Client: What is the target, and where does the binder sit?

Consultant: It is a rubredoxin from unclassified archaea, possibly just one domain of it. The site combines a helical face with neighbouring strands and loops. All structures and binding outcomes here are computed, not measured.

Client: The target sequence is: MVLYQCQNCGYVSDYAVTVCPKCGSKNIKKFSGKEEKLIKKSRKTNYLHMKLTRFLVKIKKYAENGVKENLDPACVKIFKEVEHNCYESYQKIVAELQTHMKGKKWG

The starting design, an 84-residue minibinder, is: MSEKEKKRFSKRVEKMQEDLNKAVELKRGKLSAFALKVVDYALSDIKAAFYHIRNEIKSPKEAEKYLKDLAMRVETAIDFVLSQ

Backbone model:
Amino acid sequence: MVLYQCQNCGYVSDYAVTVCPKCGSKNIKKFSGKEEKLIKKSRKTNYLHMKLTRFLVKIKKYAENGVKENLDPACVKIFKEVEHNCYESYQKIVAELQTHMKGKKWG
Amino acid sequence: MSEKEKKRFSKRVEKMQEDLNKAVELKRGKLSAFALKVVDYALSDIKAAFYHIRNEIKSPKEAEKYLKDLAMRVETAIDFVLSQ
């Protein structure tokens, strides 16, 4: 399958179009083989990143609840570490996805 | 494709649009600037899908393959919205 990109707004289409469905521009160009391959591969990676964001929010919520239970300092320490790791991983994923959208790894 | 087939596949895209809109409404006021860009891109994919079903896709088999890939991308956006 060959991909097409709007030169005005960067939208990537799966089919040849005369008018960009996002912005209305007629300046549409066919992708090269290398760029097309990168965008197609990026779809699965972006999916996995987005799935992880949803899971990390759930894990973080359980960790917060564990801190609230306050059974003993060792448990609280573990729950706080999990909470922090979830927050940090979430932020890294979002930052990476932002670069994907700017860097032709989105479409 | 027949008009009946185009209508069937378009209704599947309508469901995707409804699901995305529901997720966005549930998270109203909590969406980051980047999340809004993700939503905008997915809405553009949905708009394009209606056009491609009508004008470009020639068989039900081709439509199924296209819609399976589209569903993954829309579900991706929904998951990110729900993580906000």

If we swap in E56N for the first round, does the binder hold onto the target any differently?

Consultant: Yes, it is predicted to hold on better. In binder helix 2, E56 rests against target Y15. The shorter, neutral asparagine keeps that contact and adds a hydrogen bond to the backbone of target A16, which plausibly explains the gain. E56N joins the incumbent, the best design so far and the base for each new substitution.

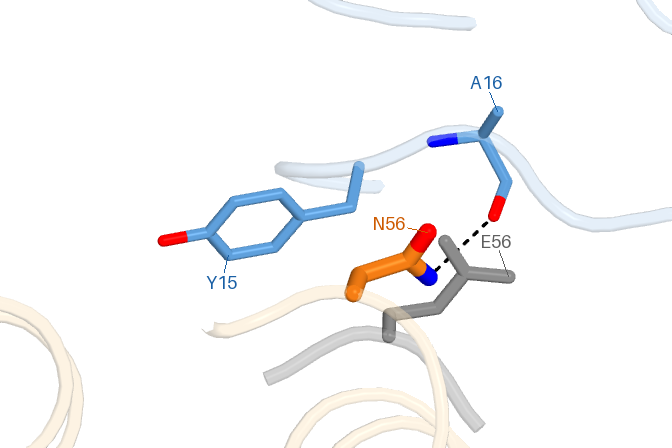
E56N beside target Y15 and A16, with the old side chain gray, the new one orange and target residues blue. These views use one predicted model apiece and draw its polar contacts as dashes; the text goes by what most predictions agree on, which may be fewer bonds.

Client: What would you expect E75K to do to binding strength?

Consultant: Probably nothing, so the incumbent stays. In helix 3, E75 lies against target Y47 and forms a salt bridge with target K51. Lysine makes no lasting contact, which suggests those interactions are dispensable.

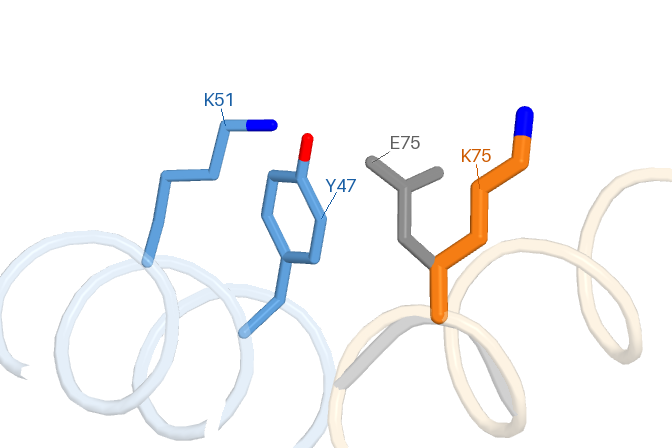
E75K with target Y47 and K51.

Client: Consider T76N. Does it raise, lower or preserve binding?

Consultant: It preserves predicted binding and is not adopted. Threonine and asparagine both sit against target Y47 and M50 from helix 3, so either small polar residue seems to fit.

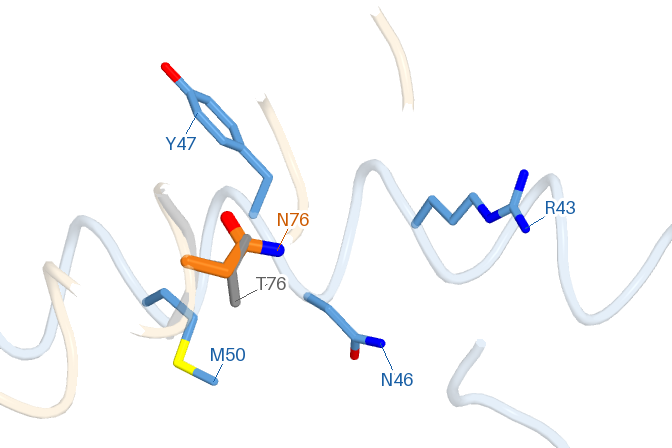
T76N with target R43, N46, Y47 and M50.

Client: Does swapping in S83G change the binder's hold?

Consultant: Yes, the modelled hold weakens. Near the end of helix 3, S83 nestles against target T53, R54 and Y90, hydrogen bonding to Y90 through both side chain and backbone. Glycine only grazes R54, V57 and Y90. Losing those bonds is the likely cost, and glycine may also loosen the helix. We keep serine.

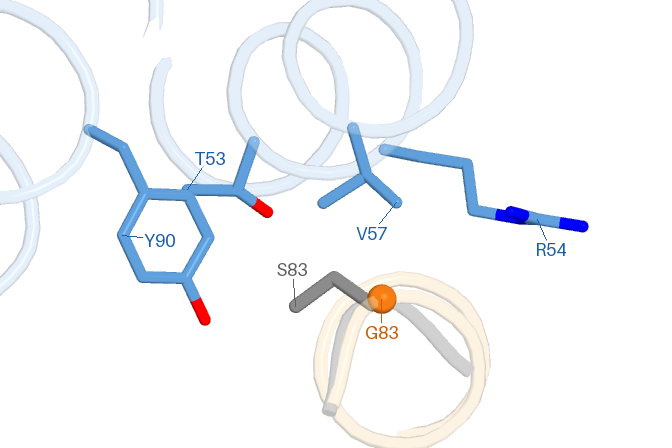
S83G with target T53, R54, V57 and Y90.

Client: What effect would you expect from D45W?

Consultant: Probably weaker binding, so aspartate stays. From helix 2, D45 touches and hydrogen bonds to target Y11. Tryptophan reaches Y11 and G107 but loses the bond, while binder Y41 gives up its contacts with target G107 and the V12 backbone for others. The large ring appears to displace its neighbour.

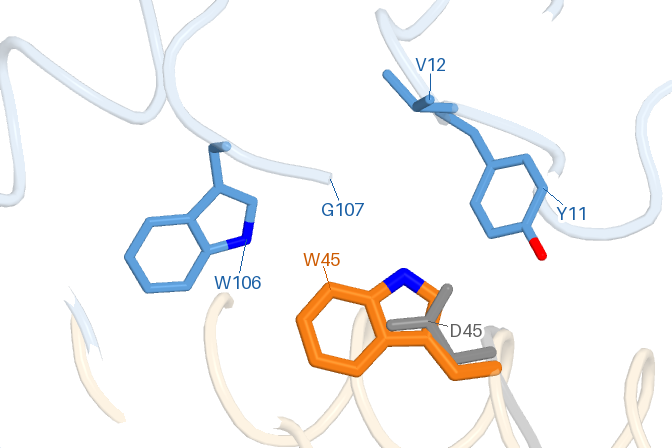
D45W with target Y11, V12, W106 and G107.

Client: Consider D79W. Does binding rise, fall or stay level?

Consultant: It stays level in the prediction, leaving the incumbent in place. In helix 3, D79 meets target M50 and forms salt bridges with K51 and R54. Tryptophan lies against all of these plus Y47, so added surface may offset the lost charge pairing.

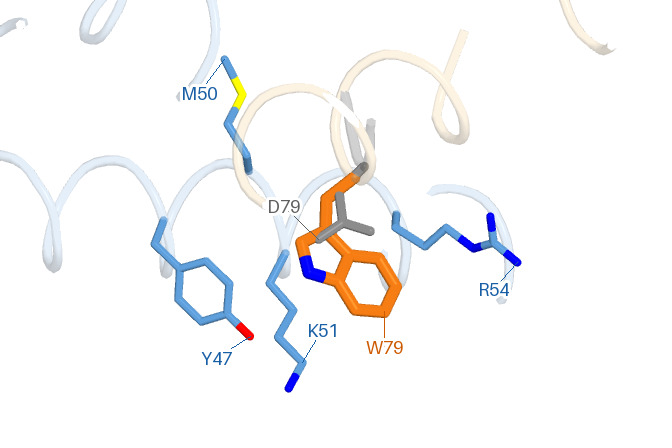
D79W with target Y47, M50, K51 and R54.

Client: With D69S swapped in, is the hold any different?

Consultant: Yes, the computed hold improves, and D69S is carried forward. In helix 3, D69 forms a salt bridge with target R43 but also sits near the negative target D14. Serine only brushes R43, so relief from repulsion may outweigh the lost bridge. Binder E75 also gains a hydrogen bond to target Y47, and binder T76 reaches target N46.

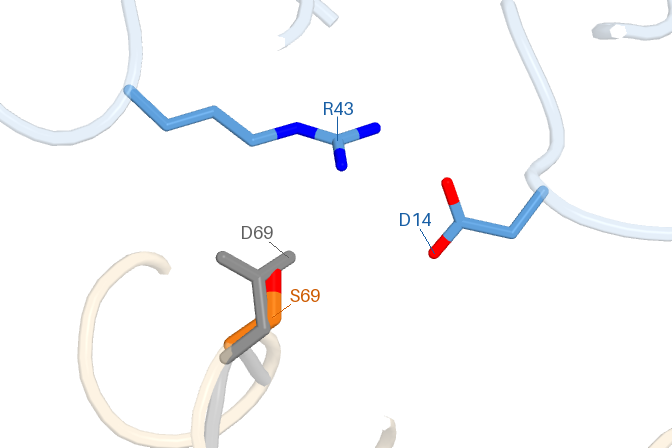
D69S with target D14 and R43.

Client: What should H52F do to binding strength, if anything?

Consultant: Probably nothing, by the prediction, so histidine remains. In helix 2, H52 hydrogen bonds to target S13 and leans on Y15. Phenylalanine cannot make that bond, but it touches both Y15 and V17, and this nonpolar contact may compensate.

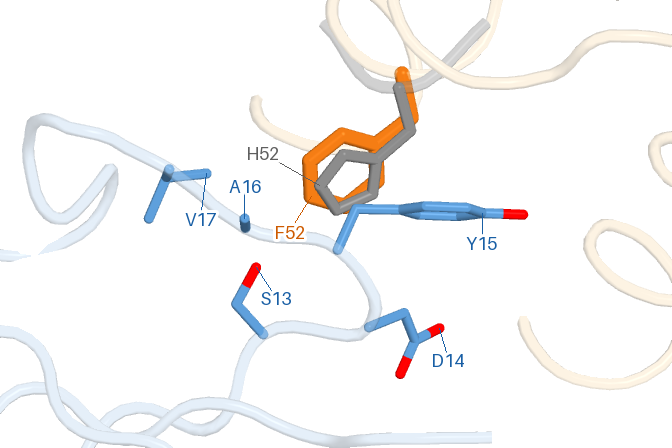
H52F with target residues S13 through V17.

Client: Consider E62K. Does it raise, lower or preserve binding?

Consultant: It is predicted to preserve it, and the incumbent stands. From helix 3, E62 touches and hydrogen bonds to target Y15, whereas lysine finds no stable partner. With several other binder residues around Y15, this contact seems expendable.

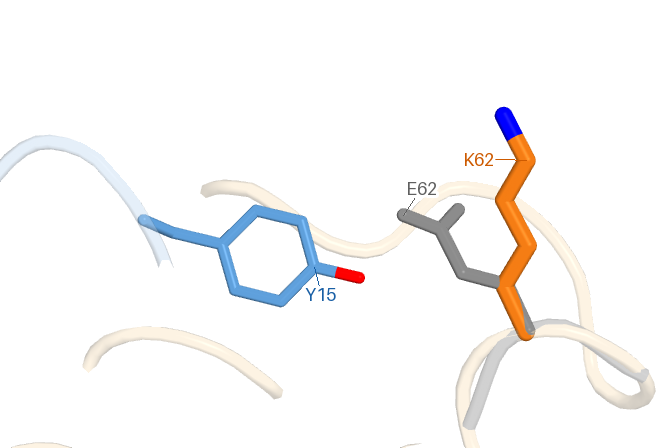
E62K with target Y15.

Client: If we swap in H52Q, does the binder hold differently?

Consultant: Yes, it is predicted to lose some hold, so we keep histidine. Glutamine still touches target Y15 but loses the bond to S13, and binder N56 loses its contacts with target Y15 and A16. Phenylalanine also lacks the S13 bond yet is tolerated, which suggests that a flat aromatic ring matters here.

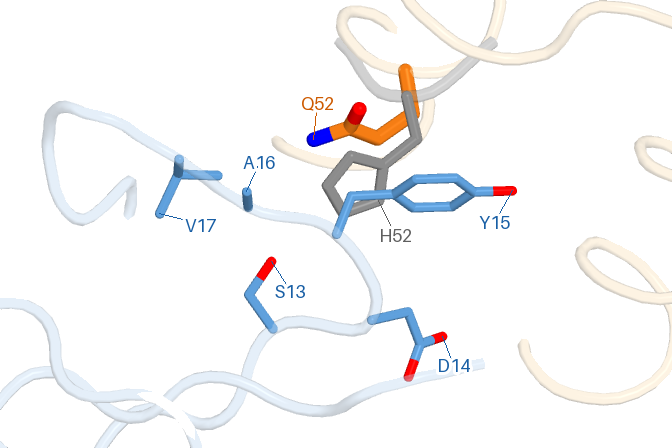
H52Q with target residues S13 through V17.

Client: What would you expect of D79N?

Consultant: Probably stronger binding, and it enters the incumbent. Asparagine stays against target M50, K51 and R54, trading aspartate's salt bridges for a hydrogen bond to R54. Binder E75 also loses its bridge to target K51 and its bond to Y47. The contacts do not clearly explain the gain. A neutral amide may be cheaper to bury, and the tryptophan result agrees that charge is unnecessary here.

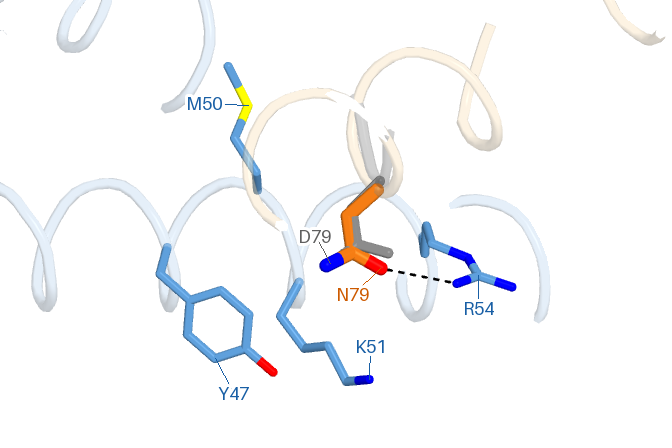
D79N with target Y47, M50, K51 and R54.

Client: Consider K37R. Which way does binding go, if either?

Consultant: Modelled binding is preserved, and lysine stays. In helix 2, K37 skims target M101, and arginine just skims Q98 and M101. Both are long and positive, and neither seems engaged enough to matter.

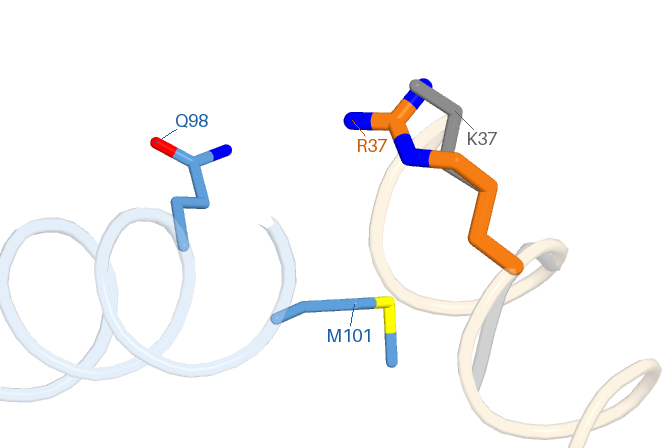
K37R with target Q98 and M101.

Client: Does swapping in K47R alter the hold?

Consultant: Not really; the prediction is about the same, as the incumbent's, so it is not adopted. In helix 2, K47 rests on target P21, while arginine hydrogen bonds to that proline's backbone. Binder N56 loses its bond to target A16, so the changes may cancel.

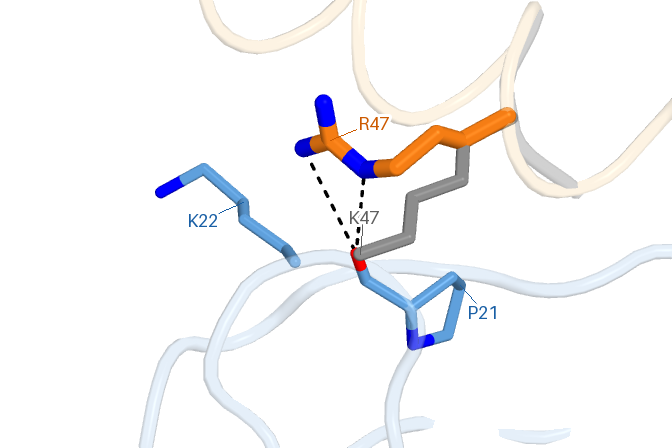
K47R with target P21 and K22.

Client: What do you expect A48P to do to binding?

Consultant: Probably weaken it, so alanine stays. A48 sits within helix 2 against target P21. Proline keeps that contact and gains a backbone hydrogen bond to target Y15, but binder K47, Y51 and H52 lose contacts with target P21, V17 and S13, respectively. Proline lacks the amide hydrogen a helix relies on, so it may distort this stretch.

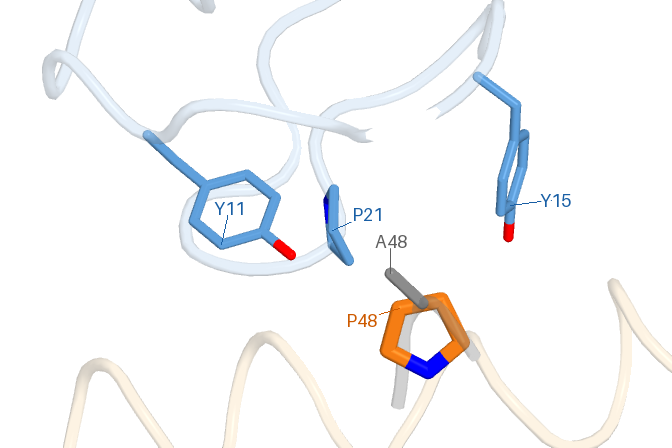
A48P with target Y11, Y15 and P21.

Client: Consider Y41R. Does it raise, lower or preserve binding?

Consultant: It lowers predicted binding and is set aside. From helix 2, Y41 fits against target Y11, W106 and G107 and hydrogen bonds to the V12 backbone. Arginine exchanges all that for contact with M101 and puts positive charge near target K22. Binder D45 also lets go of target Y11. Lost aromatic packing and new repulsion probably both contribute.

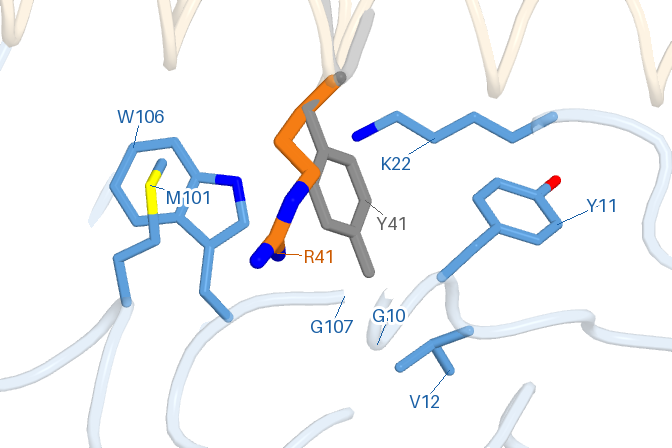
Y41R with target G10, Y11, V12, K22, M101, W106 and G107.

Client: If we swap in M72Y, does the hold change?

Consultant: Yes, the computed hold is weaker, so methionine stays. In helix 3, M72 lies along target R43, K44 and Y47. Tyrosine retains K44 and Y47 but loses R43, perhaps because a rigid ring cannot follow the surface as a flexible chain can.

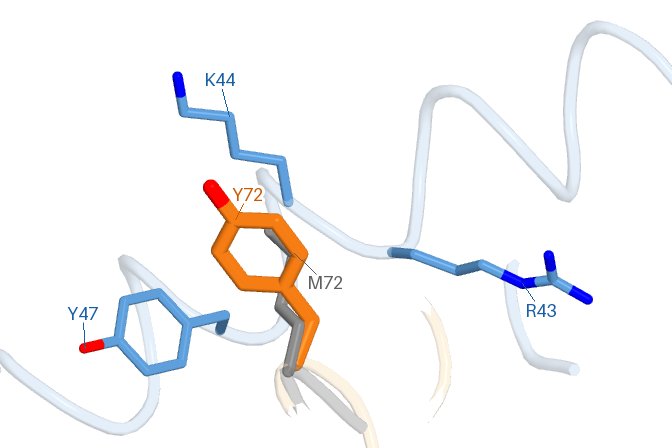
M72Y with target R43, K44 and Y47.

Client: Which design is best overall?

Consultant: The one carrying E56N/D69S/D79N. It is predicted to bind far better than the start, with a confidently modelled interface in which binder S69 now hydrogen bonds to target R43.

Its sequence is: MSEKEKKRFSKRVEKMQEDLNKAVELKRGKLSAFALKVVDYALSDIKAAFYHIRNNIKSPKEAEKYLKSLAMRVETAINFVLSQ

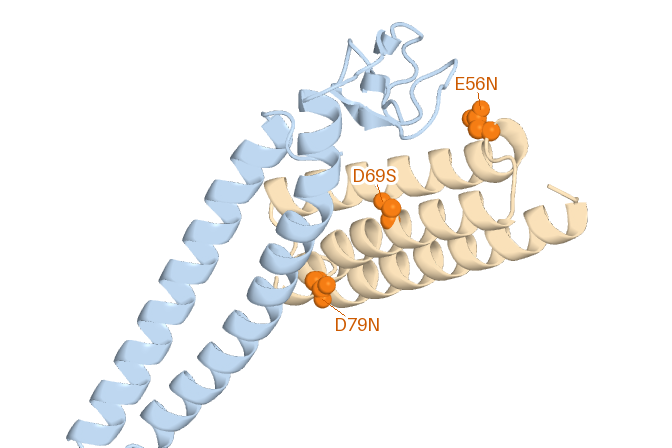
The whole final complex, target pale blue and binder pale orange, with side chains that differ from the start as orange spheres.

Client: So what does this target want from a binder?

Consultant: On binder helix 2, the predictions favor tyrosine at 41 against target Y11 and W106, a small hydrogen-bonding residue at 45, alanine at 48, an aromatic ring at 52 beside target Y15, and asparagine at 56 for the A16 backbone.

On helix 3, they favor a small neutral residue at 69 near target D14 and R43, flexible methionine at 72, asparagine at 79 facing target R54, and serine at 83 for target Y90. Binder F34 and F80 supply hydrophobic contact with the target helices, though neither is varied here. Positions 37, 47, 62, 75 and 76 tolerate the substitutions tried.

The predictions argue against arginine at 41, tryptophan at 45, proline at 48, glutamine at 52, tyrosine at 72 and glycine at 83. Although the target's helical face is rich in positive charge, they favor neutral polar side chains at 69 and 79 over aspartates that form salt bridges with it.